# Mutating a nanobody against an Echinostoma caproni protein

Target, the Retrotrans_gag domain-containing protein of Echinostoma caproni (possibly a single domain): MDHESSSVQLALFRHTIGPDALRVINGFTYSPDEDRTDWQVVMAKMERYCLGESNETFERYIFNQRKQQHGEPLNTFVLELKSLAGSCNFCACLEESLIRDRFVVGLRDSAMVKRLLKIPKLTLKQCIDICRSE

Starting nanobody, numbered sequentially along its chain: QVQLVESGGGLVQAGASLRLSCAASGSLFYFRYGYMGWYRQAPGKQRELVAAIYGASGGTNYADSVKGRFTISRDRAKNMVYLQMNSLKPEDTAVYYCNFKPYYLPEGDDSWGQGTQVTVSS

Modelled complex:
Amino acid sequence: MDHESSSVQLALFRHTIGPDALRVINGFTYSPDEDRTDWQVVMAKMERYCLGESNETFERYIFNQRKQQHGEPLNTFVLELKSLAGSCNFCACLEESLIRDRFVVGLRDSAMVKRLLKIPKLTLKQCIDICRSE
Amino acid sequence: QVQLVESGGGLVQAGASLRLSCAASGSLFYFRYGYMGWYRQAPGKQRELVAAIYGASGGTNYADSVKGRFTISRDRAKNMVYLQMNSLKPEDTAVYYCNFKPYYLPEGDDSWGQGTQVTVSS
Repeated sequence: MDHESSSVQLALFRHTIGPDALRVINGFTYSPDEDRTDWQVVMAKMERYCLGESNETFERYIFNQRKQQHGEPLNTFVLELKSLAGSCNFCACLEESLIRDRFVVGLRDSAMVKRLLKIPKLTLKQCIDICRSE
Repeated sequence: QVQLVESGGGLVQAGASLRLSCAASGSLFYFRYGYMGWYRQAPGKQRELVAAIYGASGGTNYADSVKGRFTISRDRAKNMVYLQMNSLKPEDTAVYYCNFKPYYLPEGDDSWGQGTQVTVSS
């Protein structure tokens, strides 16, 4: 078994497990740089699921802890927030405004935060554009 | 909780290449929810950032002195971070440290490796 290819090992595993476990595996989400046919990737996700790891509350907790790090480029901070939000299961109608709010709360430059908070109907695009003009 | 082990250092001639590796492990290591960096410290100098890679986006940041010569990359499935160092100069001689800073812990609770020596001779 250890000498089989990853795809063959995964196929054998899927064939031998029960329907409830198969439903769980089929429901896993994968990042663009994760290979869903890689046995090691699938097993790592199954272990986290069996341990009760990763949930909406945890993802939202991480999102709400995210602050701009010292030296972190503004564009990286925005992309980080967008990626984290994508795992939070936010309502599509609210997602951009929640990202905007986290961006403002997480900025290192408190003077910029005060400036942004004075703008009525502030958009995420405005946040980014104004911070870049600095 | 988070353990970082560097490897790949050594003695090379100027112009050569080296690839450093950092293996991350531990019950609280979640690469997506933090960022990893390579720092270096030459004798008598302060530790300085060389390169960073941010966990959620994969975005990178480099010190000006290494731009175009060094590349930071990662393997998320294996919890590995790499520093490819090309066109090495004697000025690159230092102990190189891997660092992980989680977003979910207070500032200053970084994890550090033990370091790996890189020596570049002329």

All structures and outcomes below were predicted by computation, not measured.

## 1. Y33N + Y103H

Mutant Y33N + Y103H was classified as strongly affinity-reducing in the prediction. Binder Y33, in CDR1, had rested against target F58, E59 and I62 and hydrogen-bonded to E59. Binder Y103, in CDR3, had hydrogen-bonded to target R66 and E80. Both replacements were shorter, and the mutant could not be placed reliably, though neither mutation could be blamed individually.

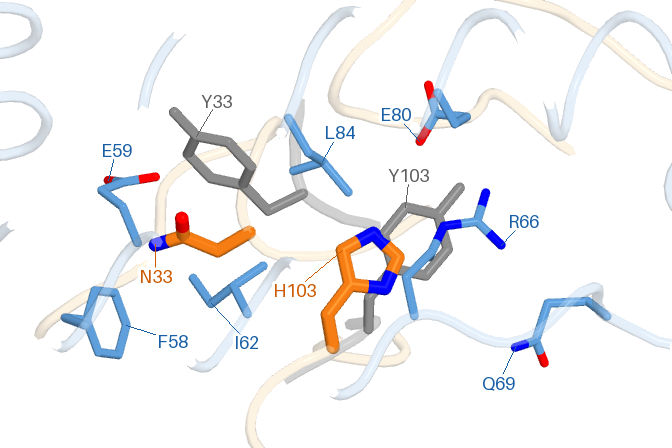
Y33N + Y103H near target F58, E59, I62, R66 and E80, with old side chains gray, new ones orange and target residues blue. Here and below, any dashes link polar atoms that lie close in one sampled model; some don't hold up in repeat predictions, and the text doesn't count them.

## 2. Y33I + N61P

Per the model, Y33I + N61P probably impaired recognition of the target severely. Isoleucine kept binder position 33 hydrophobic but offered no hydroxyl for target E59. In CDR2, proline constrained the backbone where binder N61 had touched target P73. No dependable pose emerged, and either change might have been responsible.

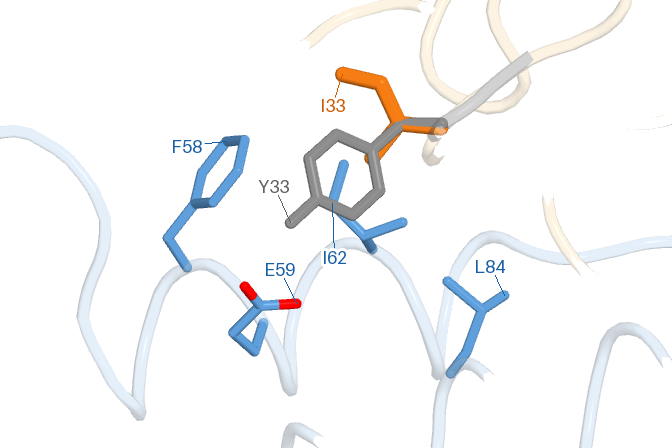
Y33I laid onto the earlier pose, beside target F58, E59, I62 and L84.

## 3. G55D + Y103N

With G55D + Y103N, predicted affinity fell far below that of the best design so far. Binder G55, in CDR2, had only grazed target E80, so aspartate risked bringing like charges together. Asparagine was probably too short to reproduce the bonds from binder Y103 to target R66 and E80. Both explanations remained tentative because the pose was uncertain.

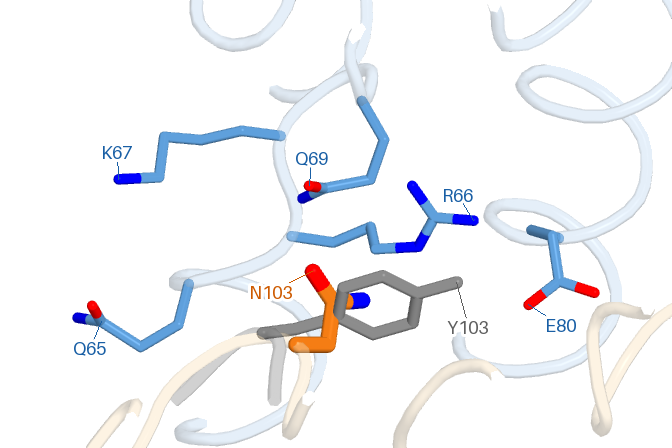
Y103N with target Q65, R66, Q69 and E80.

## 4. P102A + Y104D

The P102A + Y104D mutant, modelled with the target, was seemingly a stronger binder and became the best design so far. In CDR3, binder position 102 made no consistent contact before or after. Binder Y104 had touched only target I62, whereas D104 lay against Y61, I62 and Q65 on that helix. Binder E107 also gained a salt bridge to target R108. Removing a proline and a bulky ring may have let the loop settle closer, but their contributions were not separated.

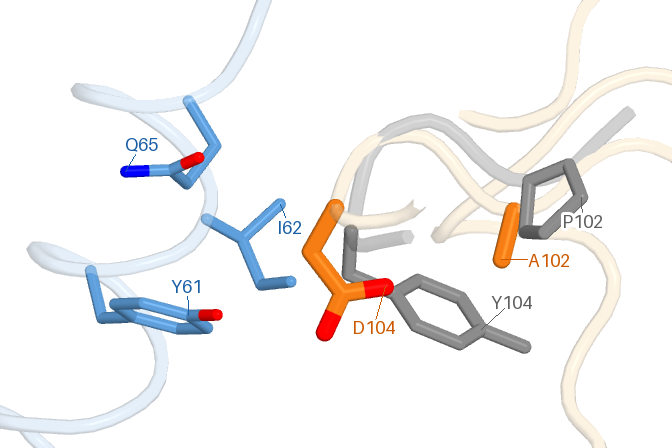
P102A + Y104D with target Y61, I62 and Q65.

## 5. Y30W + G58S

Relative to the best design so far, Y30W + G58S made a much poorer predicted binder. Binder Y30, in CDR1, had hydrogen-bonded to target E47 and leaned on E47 and L51, whereas tryptophan merely brushed F58. Binder position 58 stayed marginal to target E80. The nanobody shifted, and its Y54, A77 and D104 lost contact with target Q69, V41 and Y61, respectively. Added bulk at either site may have displaced it.

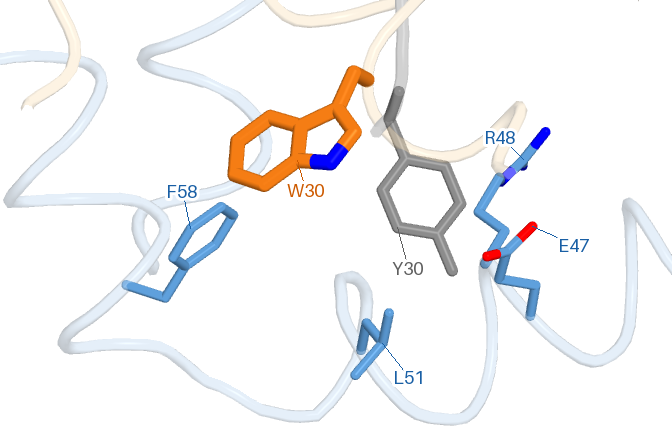
Y30W with target E47, R48, L51 and F58.

## 6. Y33D

On its own, Y33D was predicted to be strongly affinity-reducing, and no reliable pose was found. Aspartate removed the ring that had covered target F58 and I62 and replaced a hydrogen-bond donor to target E59 with a negative charge. Together with the asparagine and isoleucine mutants, this suggested that the site favored tyrosine's combination of reach, aromatic surface and hydroxyl.

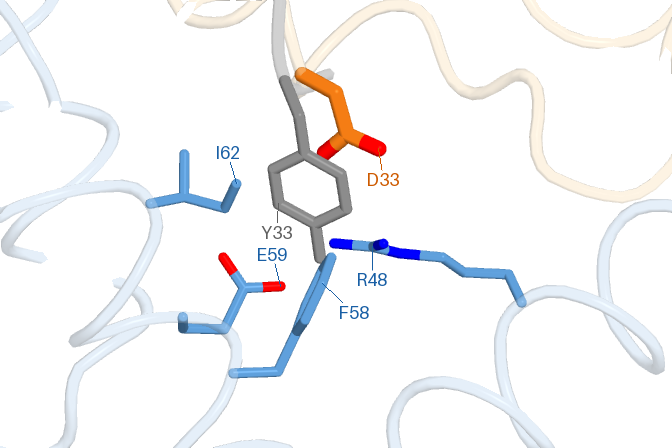
Y33D with target F58, E59 and I62.

## 7. G55Q

The model indicated that G55Q probably impaired recognition greatly. Like glycine, glutamine hardly reached target E80. Binder F29 gained contact with target L51 and F58, and binder Y30 with F58. However, binder A56 lost its packing against target E80, and binder D104 lost target Y61 and I62. Glycine may have allowed a CDR2 conformation that a side chain disturbed, which would also fit the earlier aspartate mutant.

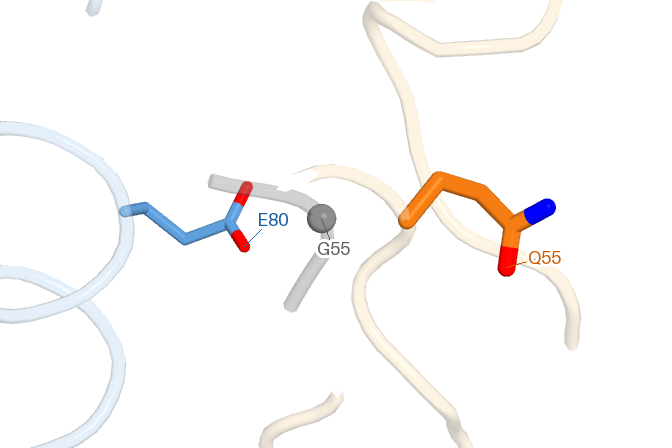
G55Q beside target E80.

## 8. Y30K + Y54H

Predicted affinity for Y30K + Y54H was greatly diminished versus the best design so far. Binder Y54, in CDR2, had spread across target Q69, E72, T76 and E80, a surface that histidine's smaller ring might cover less well. Lysine also removed the binder's ring beside target E47 and L51. Without a trustworthy pose, the cause stayed unresolved.

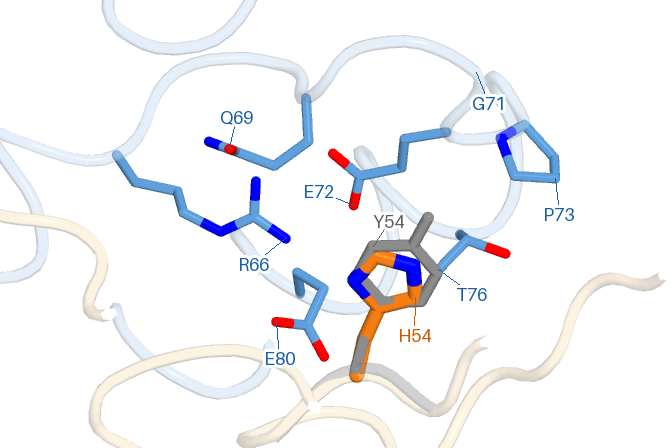
Y54H laid onto the earlier pose, near target Q69, E72, T76 and E80.

## 9. Y35W

In the modelled complex, Y35W appeared to be a far weaker binder. Binder Y35, in CDR1, had rested on target Q69, and tryptophan kept that contact while adding a hydrogen bond. Yet binder Y54 lost target Q69, and binder A77 lost target V41. The larger ring may have crowded its surroundings, at a cost that the new bond did not repay.

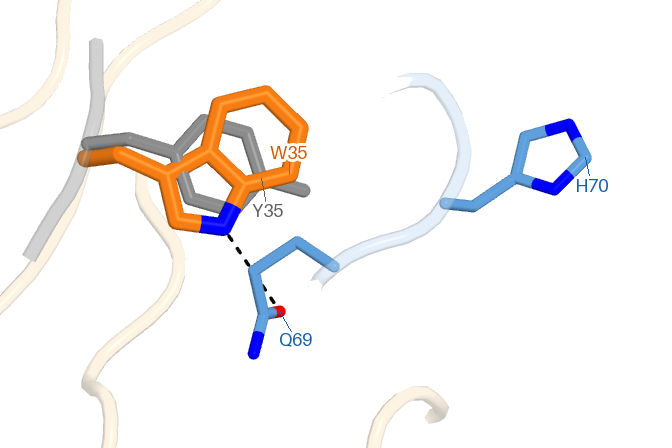
Y35W with target Q69 and H70.

## 10. Y54K + S57T

Compared with the best design so far, Y54K + S57T gave a far poorer predicted binder with no convincing pose. Lysine might have suited target E72 and E80 by charge, but it lacked tyrosine's flat face. Binder S57 had nestled against target L79 and E80, bonding to E80 through both backbone and side chain. Threonine kept the hydroxyl but added a methyl group that may not have fitted.

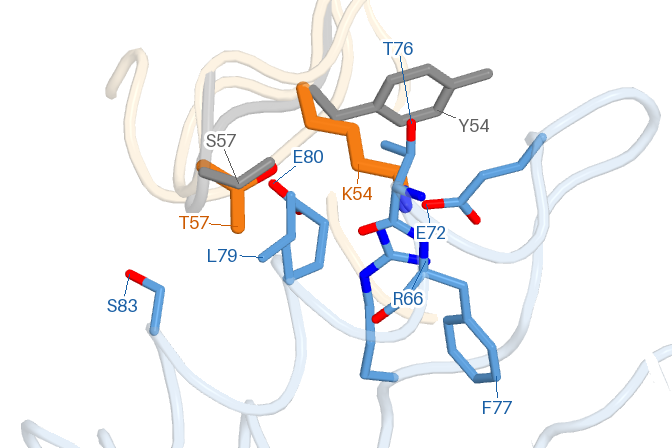
Y54K + S57T laid onto the earlier pose, near target E72, T76, L79 and E80.

## 11. G59A + G108E

Mutant G59A + G108E was classified as affinity-enhancing in the prediction and became the best design so far. In CDR2, alanine turned a glancing contact with target T76 into close packing. Binder position 108, in CDR3, made no consistent contact as either residue. Binder Y33 gained target L84, while binder Y54 lost target Q69. The new methyl group plausibly filled a small gap, but an indirect effect of the glutamate could not be excluded.

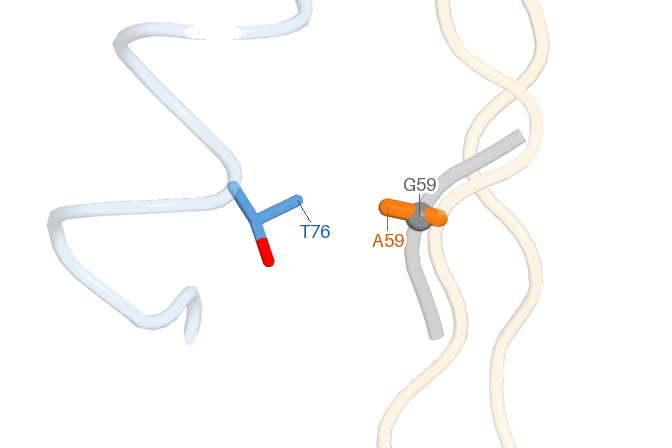
G59A beside target T76.

## 12. Y30H

According to the model, Y30H probably left recognition about the same, and it was not carried forward. By this stage binder Y30 only skimmed target R48. Histidine similarly skimmed target L51, in a shifted pose. Position 30 therefore seemed peripheral in this design, with little contact to lose.

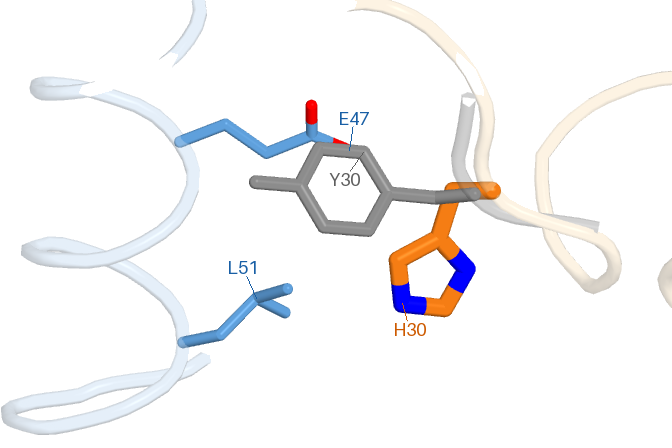
Y30H near target E47 and L51, with the old binder laid onto the new pose.

## 13. D104S

With D104S, predicted affinity was diminished versus the best design so far. Aspartate had fitted against target Y61, I62 and Q65, whereas serine made only faint contact with them and the pose moved. Aspartate's size or charge apparently suited this spot, so simply making the original tyrosine smaller did not seem sufficient.

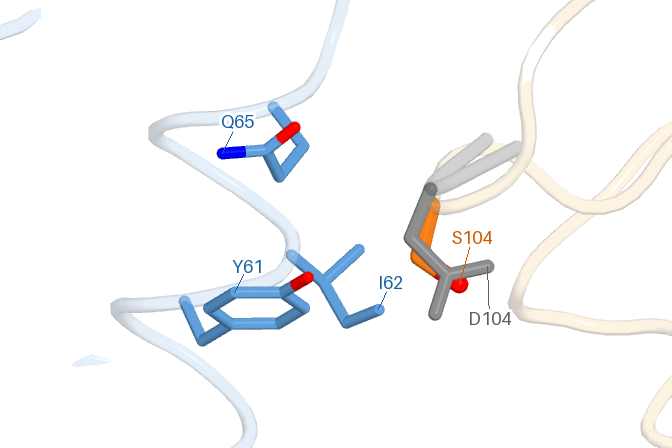
D104S with target Y61, I62 and Q65.

## 14. Y30G + G55T

Once modelled, Y30G + G55T was seemingly a much weaker binder and could not be positioned with confidence. Both binder residues had been marginal contacts, Y30 with target R48 and G55 with target E80. The result fitted a preference for glycine at 55, although glycine at 30 could also have loosened CDR1.

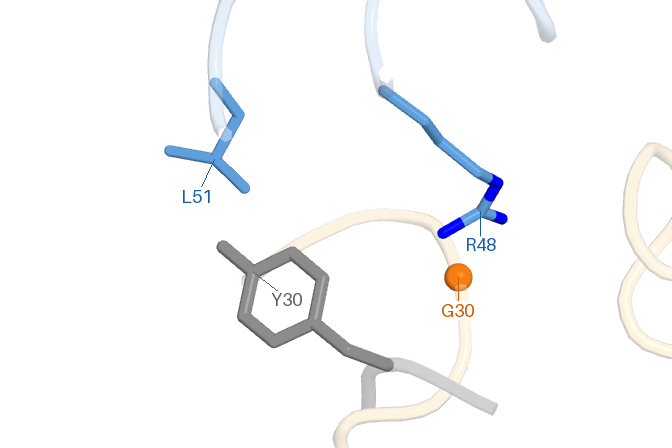
Y30G laid onto the earlier pose, near target R48 and L51.

## 15. Y103F

Y103F made a much poorer predicted binder than the best design so far. Binder Y103 had lain against target I62 and R66 and hydrogen-bonded to R66 and E80. Phenylalanine touched target R66 and Q69 but could form neither bond. As the pose shifted, binder Y35 lost target Q69, binder D104 lost target Y61, and the salt bridge to target R108 broke. Since only a hydroxyl had been removed, that group appeared to anchor CDR3. Histidine and asparagine had presumably lacked the reach to replace it.

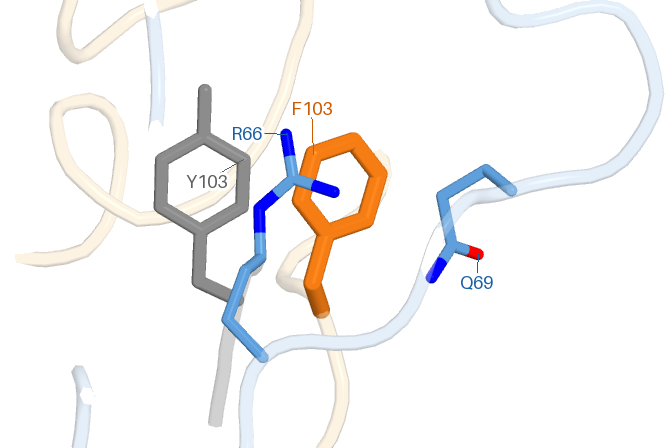
Y103F near target R66 and Q69, with the old binder laid onto the new pose.

## 16. A56H + S57N

The prediction classed A56H + S57N as strongly affinity-reducing. Binder A56 had sat against target E80 and L84, with its backbone hydrogen-bonded to E80 and S83, while binder S57 also bonded to E80. Larger side chains may have held this stretch of CDR2 away from the helix, but no credible pose was available to confirm it.

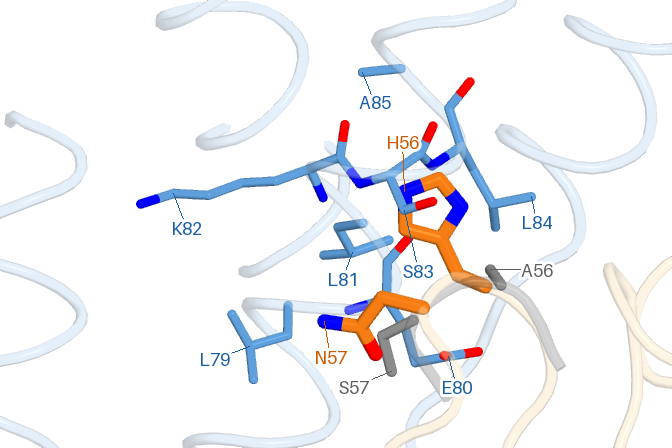
A56H + S57N laid onto the earlier pose, near target L79, E80, S83 and L84.

## 17. Y30I + Y54N

Per the model, Y30I + Y54N probably impaired recognition severely, leaving the pose undetermined. Binder Y30 had scarcely touched target R48, whereas binder Y54 had covered target E72, T76 and E80. Losing the ring at 54 was the likelier cause, consistent with the histidine and lysine mutants, although that position was never changed alone.

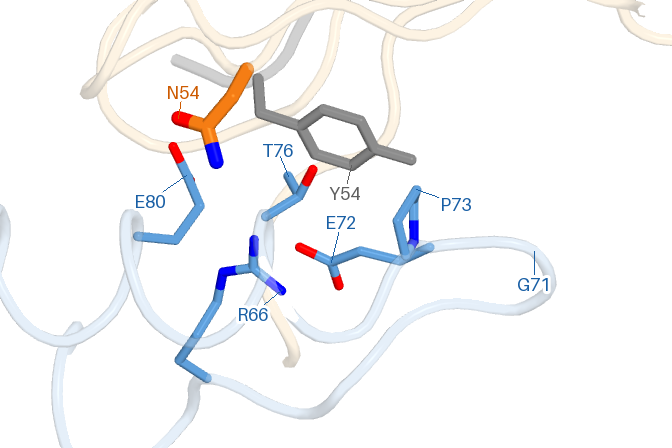
Y54N laid onto the earlier pose, near target E72, T76 and E80.

## 18. Y35T

With Y35T, predicted affinity improved greatly over the best design so far, and the mutation was kept. Threonine exchanged tyrosine's packing against target Q69 for a hydrogen bond, and binder E107 gained contact with target Q69 and H70. Tryptophan had also bonded to Q69, so the bond alone did not explain the gain. More likely, the smaller side chain left room for CDR3 to approach this target loop.

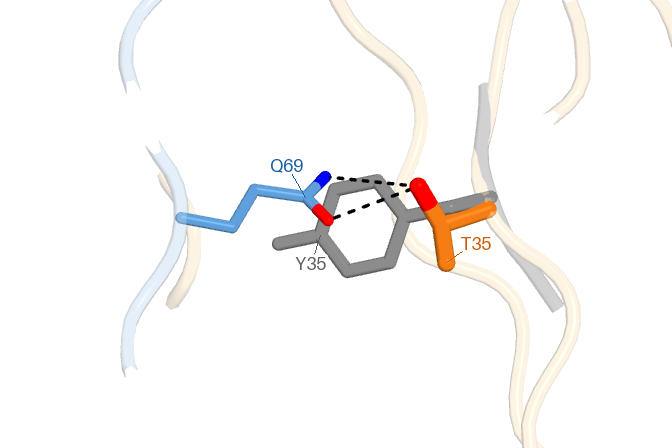
Y35T beside target Q69.

## The resulting design

The best design overall carried Y35T + G59A + P102A + Y104D + G108E. Its interface was modelled with confidence, and it was predicted to bind far better than the starting nanobody.

Final sequence: QVQLVESGGGLVQAGASLRLSCAASGSLFYFRYGTMGWYRQAPGKQRELVAAIYGASGATNYADSVKGRFTISRDRAKNMVYLQMNSLKPEDTAVYYCNFKAYDLPEEDDSWGQGTQVTVSS

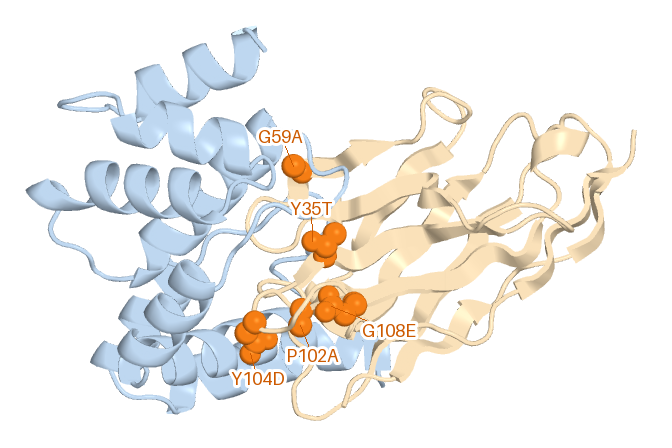
The final complex, with the target pale blue, the binder pale orange and side chains that differ from the start as orange spheres.

## What this target wanted from a binder

The predictions favored tyrosine at binder position 33, covering target F58, I62 and L84 and bonding to E59, and at 103, bonding to target R66 and E80. Less directly, they supported binder Y54 against target E72, T76 and E80, and small residues at binder 55 to 57, where glycine, alanine and serine lay along the helix bearing target E80. Binder R32 bonded to target S83 and S87 but was never varied.

They also favored a small polar threonine at binder 35 beside target Q69, and aspartate at binder 104 against target Y61, I62 and Q65. Binder E107, also never varied, met target Q69 and H70 and paired with R108. Binder A59, A102 and E108 were supported only as members of double mutants.

The changes to avoid, on these predictions, were replacing the binder's tyrosines at 33, 103 and probably 54, enlarging positions 55 to 57, putting tryptophan at 35, and shrinking D104 to serine.